# Recognition of ribosomal protein bS16 by a helical minibinder

The target is bS16, a protein of the bacterial small ribosomal subunit, from an unclassified member of Candidatus Omnitrophota.

Target sequence: MMLKIQLQKVGKSIKRKHHFRIAVAEARRARDSKAVEHIGYYDPSRQLLKIDIEKYNEWIKKGAQPTTTVHSLFKRYKKQLTNKNSEGEK

Starting design, a minibinder of 92 residues: PTASERFYNLAMRYAKTDDEDELNEIADQIVELFLEILDTGNPRAIKMGLKMLQFAMYLFDYPMEEREGLLREFMRENGIGLRELDEVMANQ

The site on the target combines strand residues (including Leu7, Lys9, Phe20 and Tyr42) with helical ones (Pro44, Ser45, Thr69, Ser72, Leu73 and Arg76). Loops supply Thr67 and a basic stretch running from Gly11 to His18.

Each design is compared with the template, the best sequence up to that point. The structures and outcomes described here all express how a structure prediction model sees the interface, and none is a laboratory measurement.

(1) L35R, in the binder's second helix, underperforms the starting template in silico by a wide margin. Leu35 rests against target Leu73, whereas the arginine design has no reliable binding pose. A positive charge is probably unwelcome on this nonpolar patch, especially with target Arg76 nearby.

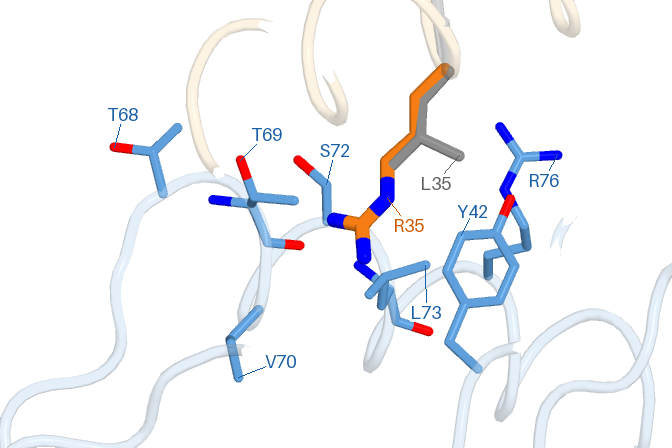
L35R, with the old side chain gray, the new one orange and target residues, including Tyr42, Leu73 and Arg76, blue. In every panel, a dashed line is a polar contact in that particular model; the text counts only contacts that most of the models share.

(2) V31M, one turn earlier in that helix, is a predicted loss. Val31 nestles among target Leu7, Phe20, Tyr42 and Thr69. Methionine is also hydrophobic, yet it leaves the binder's placement uncertain, which suggests that the hollow suits a short, branched side chain better than a long one.

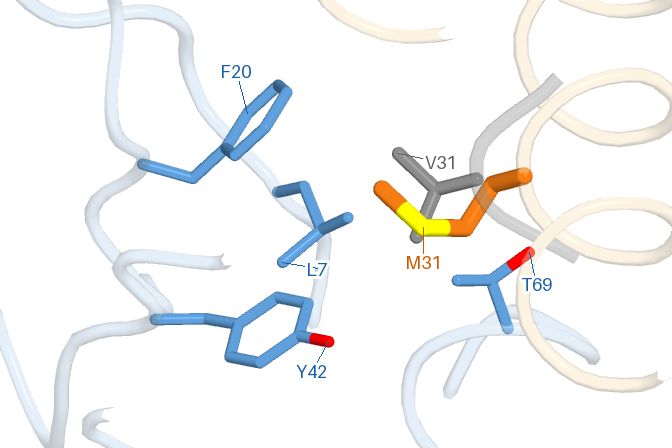
V31M amid target Leu7, Phe20, Tyr42 and Thr69.

(3) L53K and M57R, both in the third helix, are together predicted to be very harmful. In the template, Leu53 touches target Pro44, and Met57 lies against target Lys9, His18 and Phe20. No dependable complex emerges with the two new cations. Lost hydrophobic contact and repulsion from the basic loop are both plausible, although neither mutation can be singled out.

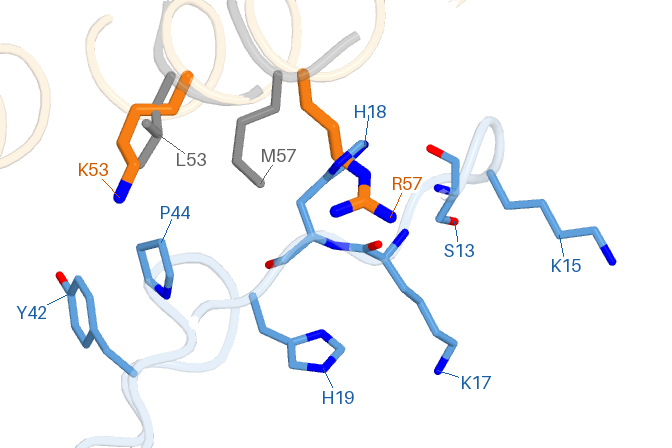
L53K and M57R near target Lys17, His18, Tyr42 and Pro44.

(4) With Q54H, the design underperforms in silico. Gln54, in the third helix, forms a hydrogen bond with target Ser45, and the pose becomes doubtful once it is replaced. Histidine can also make hydrogen bonds, but its rigid ring may not reproduce the reach of the flexible amide.

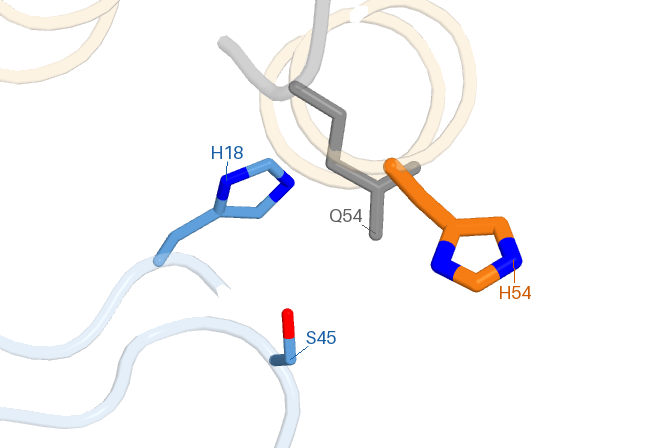
Q54H beside target His18 and Ser45.

(5) Combining N24D and D39G in the second helix brings a large predicted loss. Asn24 only grazes target Lys9, while Asp39 forms a salt bridge with target Arg76. The new design cannot be placed with confidence. Glycine removes the bridging carboxylate and tends to loosen helices, a likely explanation, though the added charge at position 24 may contribute.

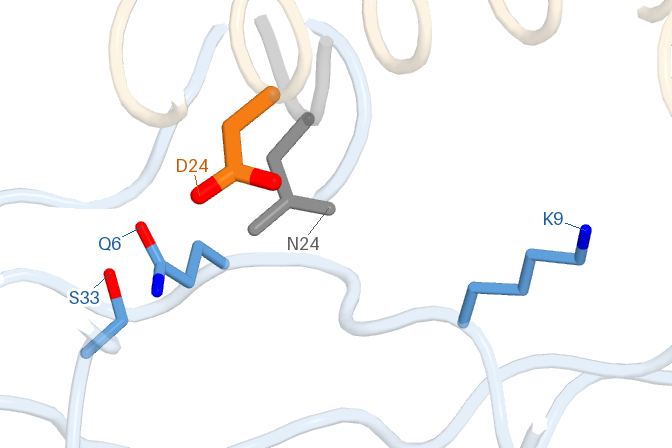
N24D with target Gln6, Lys9 and Ser33.

(6) E20Q is predicted to be harmless, finishing about level with the template. Neither glutamate nor glutamine at this position in the second helix keeps a lasting contact with the target, so the charge appears to matter little. Binder Leu38 loses its contact with target Arg76 at no evident cost. The starting design remains the template.

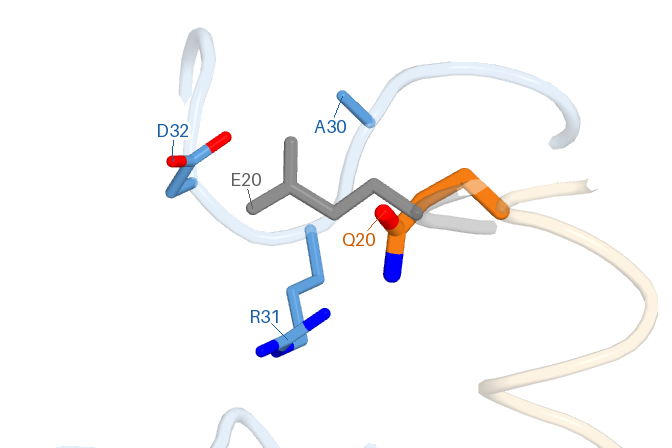
E20Q with target Ala30, Arg31 and Asp32.

(7) The design carrying D39S and L50I underperforms in silico. Serine cannot replace the charge pairing of Asp39 with target Arg76, and isoleucine moves the side-chain branch where Leu50, in the third helix, meets target Pro44. Either could matter, and the modelled complex is too uncertain to distinguish them.

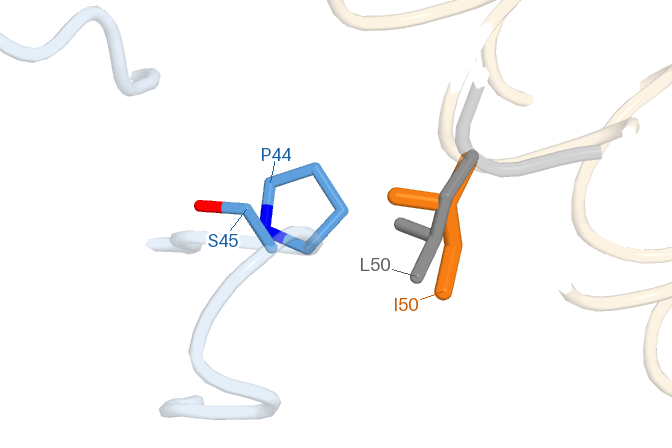
L50I next to target Pro44 and Ser45.

(8) E32A, in the second helix, is a predicted gain. Glu32 forms a hydrogen bond with target Ser72, whereas alanine merely brushes target Thr69. Elsewhere, binder Asp21 gains a salt bridge to target Arg28, and binder Leu38 parts from target Arg76. The local contacts do not readily explain the gain; perhaps the hydrogen bond fails to repay the cost of drawing a carboxylate out of water. This design becomes the template.

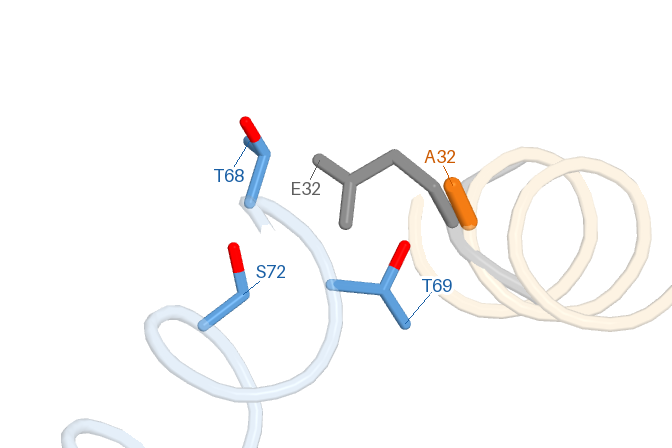
E32A beside target Thr68, Thr69 and Ser72.

(9) D28T with M57L is predicted to be very harmful. Binder Asp28, in the second helix, sits against target Thr67 and Thr69 and hydrogen-bonds to both, with a further backbone bond to Thr69. Threonine lacks its carboxylate, and leucine may fit less well than methionine among target Lys9, His18 and Phe20. No trustworthy pose remains, and the two effects cannot be separated.

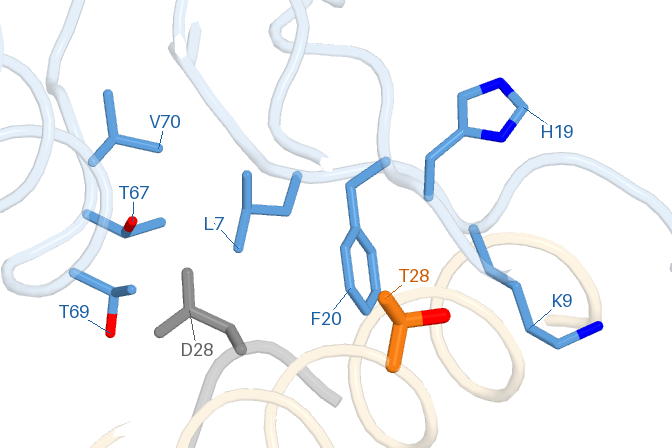
D28T near target Leu7, Thr67 and Thr69.

(10) Pairing L35F with Y58E produces a large predicted loss. In the current template, Leu35 contacts target Tyr42, Leu73 and Arg76, with a backbone hydrogen bond to the last, while Tyr58 of the third helix leans on target His18. The new arrangement is unresolved. Phenylalanine may crowd the first site, and glutamate gives up an aromatic surface at the second.

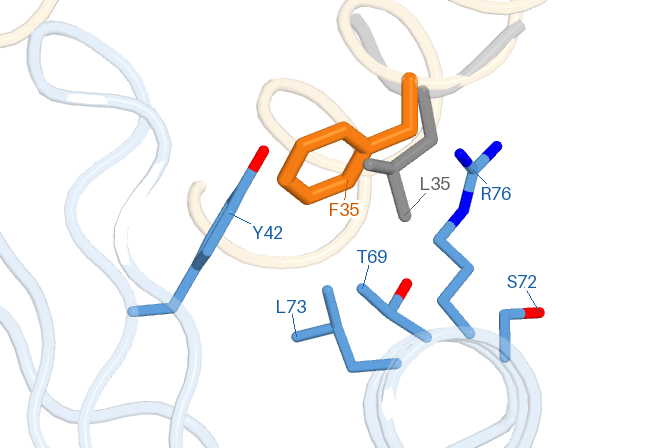
L35F among target Tyr42, Leu73 and Arg76.

(11) L35S alone underperforms severely in silico. Serine is small and polar, poorly suited to covering target Tyr42 and Leu73 as leucine does, and the binder finds no settled position. Taken with the arginine design, this points to a need for nonpolar bulk at position 35.

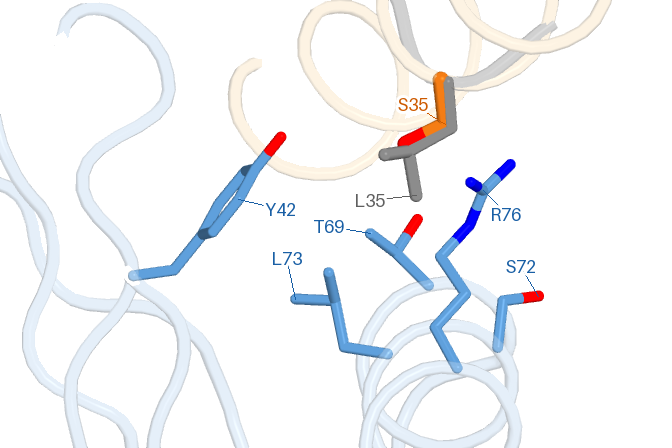
L35S with target Tyr42, Ser72, Leu73 and Arg76.

(12) A32I and D61F are jointly predicted to do great harm. Ala32 is at the edge of contact with target Thr69, as is Asp61, in the third helix, with target Lys12. Such light contacts explain little, and the new pose is unreliable. Isoleucine may need more room than is available, or the basic loop may favor an acidic neighbor.

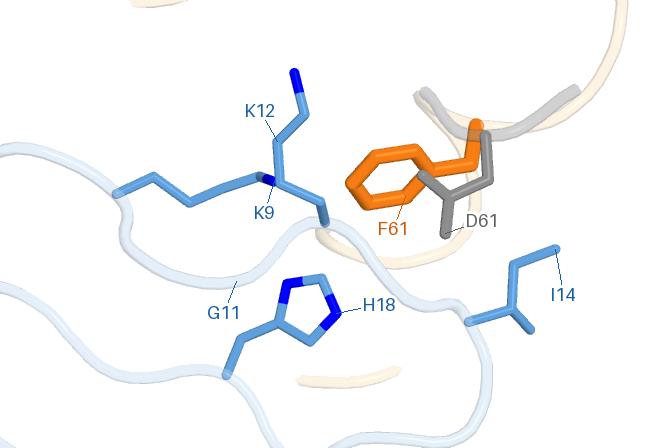
D61F near target Lys9, Lys12, Ile14 and His18.

(13) D28H gives a large predicted loss. Histidine contacts target Gln6, Leu7 and Thr67 and hydrogen-bonds to the backbone of Leu7, while the binder's backbone bond to target Thr69 survives. The side-chain hydrogen bonds to both threonines, however, disappear. The new contacts seem a poor exchange for a compact carboxylate that can engage neighboring hydroxyl groups.

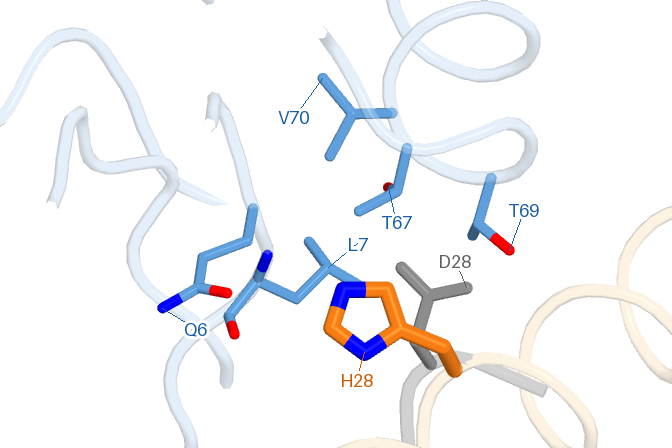
D28H beside target Gln6, Leu7, Thr67 and Thr69.

(14) With D28F and V31M, the design falls far behind the template in silico. Phenylalanine has no polar group to offer target Thr67 and Thr69, and methionine in place of the valine near target Phe20 is already unfavorable by itself in design 2. Enlarging both side chains on one helical face probably hinders close approach, and no convincing complex is predicted.

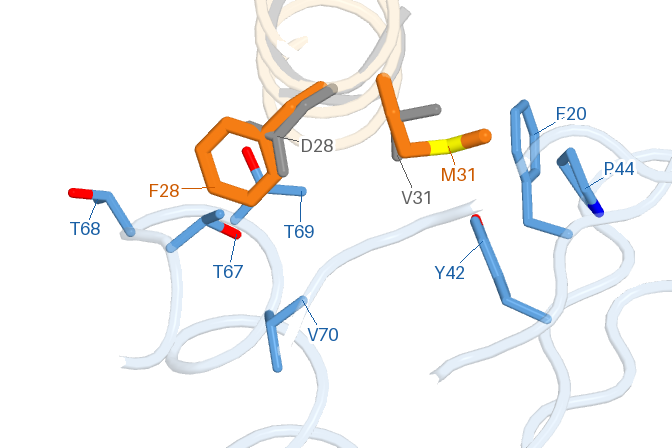
D28F and V31M with target Phe20, Tyr42, Thr67 and Thr69.

(15) L35H together with M57Y is predicted to be strongly harmful. Rigid rings with polar groups replace the leucine on target Leu73 and the methionine against target Lys9, His18 and Phe20, leaving the binding mode undefined. Both sites may prefer nonpolar, nonaromatic chains, although position 57 is not tested separately.

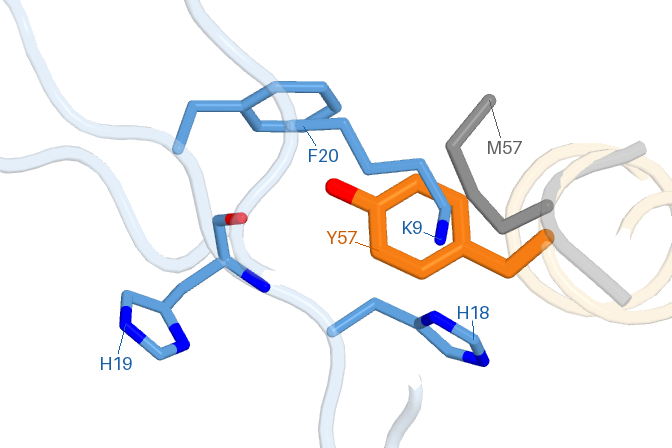
M57Y among target Lys9, His18, His19 and Phe20.

(16) The design with F34Y and F60S outperforms the template in silico. Tyr34, in the second helix, keeps the contact that phenylalanine makes with target Pro44. In the third helix, Phe60 has no persistent target partner, but Ser60 hydrogen-bonds to target Lys9. That lysine also gains hydrogen bonds with binder Tyr14 and the backbone of Met57, and binder Leu50 now reaches target Ser45. Fuller engagement of the lysine may explain the gain, though neither mutation is isolated. Both join E32A in the template.

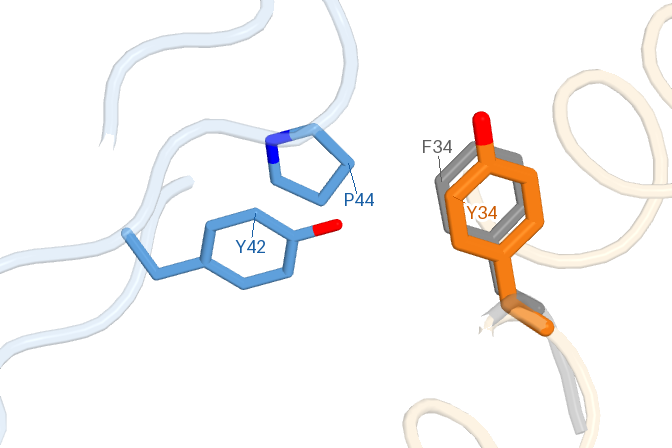
F34Y next to target Tyr42 and Pro44.

(17) Y14I with A27L is predicted to be helpful. Isoleucine in the first helix forfeits the hydrogen bond of Tyr14 to target Lys9 and makes no regular contact. In the second helix, however, Ala27 scarcely reaches target Phe20, whereas leucine lies against both Phe20 and Lys9. Binder Leu53 and Tyr58 gain contacts with target Phe20 and Ile14, respectively, and binder Asp61 trades a hydrogen bond with target Ser13 for a salt bridge with Lys9. Better burial of the target's aromatic ring plausibly outweighs the lost bonds. The two mutations are carried forward as a pair.

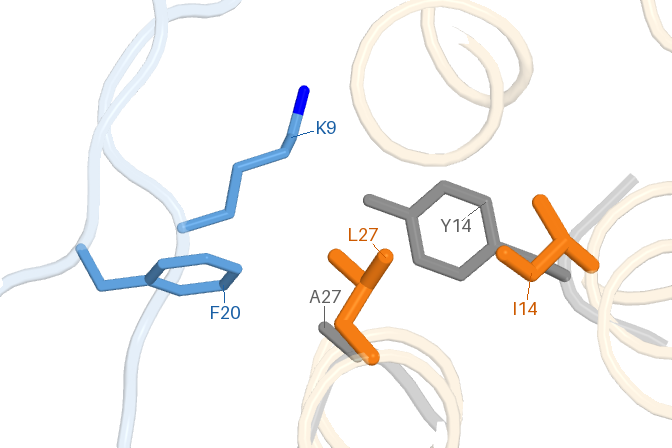
Y14I and A27L with target Lys9 and Phe20.

(18) Y8R makes essentially no difference in silico. This position in the first helix has no sustained contact with the target as either residue, which probably accounts for its tolerance. A hydrogen bond from binder Tyr58 to the backbone of target Arg16 is lost without apparent penalty. The template keeps Tyr8.

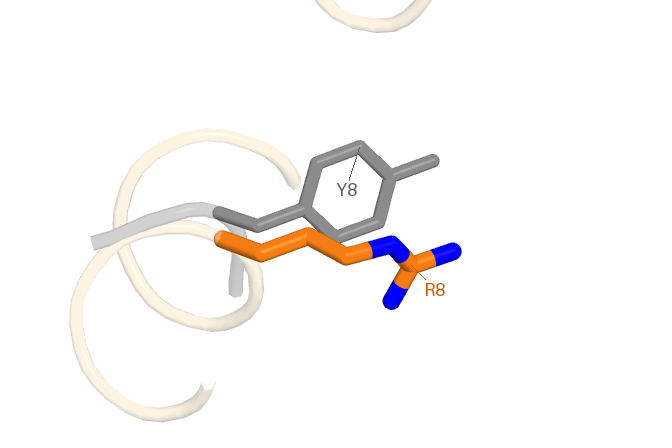
Y8R, with no target residue near enough to be drawn.

(19) V31Q with Y62L results in a large predicted loss. Glutamine brings a longer, polar chain to the valine's hollow among target Leu7, Phe20, Tyr42 and Thr69. Leucine replaces the tyrosine in a binder loop that touches target Ile14. The pose is uncertain and either mutation may be responsible, although the result agrees with the sensitivity of position 31 to methionine.

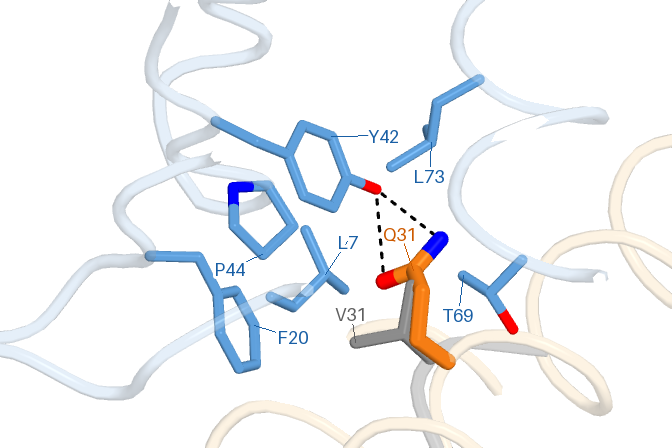
V31Q amid target Leu7, Phe20, Tyr42 and Thr69.

The best design overall is number 17, which carries Y14I, A27L, E32A, F34Y and F60S. It far outperforms the starting design in silico, and its interface is predicted with confidence.

Its sequence: PTASERFYNLAMRIAKTDDEDELNEILDQIVALYLEILDTGNPRAIKMGLKMLQFAMYLSDYPMEEREGLLREFMRENGIGLRELDEVMANQ

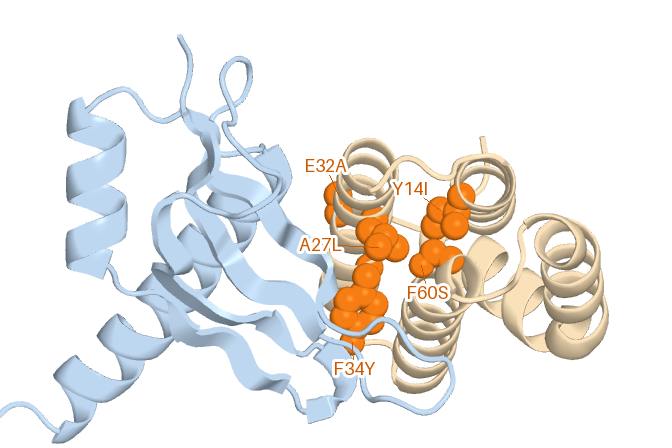
The whole final complex, with the target pale blue, the binder pale orange and the side chains that differ from the start as orange spheres.

Against this target, the predictions favor a hydrophobic center presented by the binder's second and third helices. It comprises a compact valine at 31, a leucine at 35 against target Leu73, and Leu27, Leu53 and Met57 around target Phe20. An aromatic ring at 34 joins Leu50 and Leu53 on target Pro44, while Tyr58 and Tyr62 cover target Ile14.

Around that center, the predictions favor closely matched polar partners: Asp28 for target Thr67 and Thr69, Asp39 for target Arg76, Ser60 and Asp61 for target Lys9, and glutamine over histidine at 54. Alanine is preferred at 32. The evidence is firmest for positions 28, 31, 32, 35 and 54, which are tested singly; the rest depends on paired mutations or modelled contacts. The changes to avoid are replacing the carboxylate at 28, lengthening the side chain at 31, and placing charged or polar groups in the hydrophobic center, particularly at 35.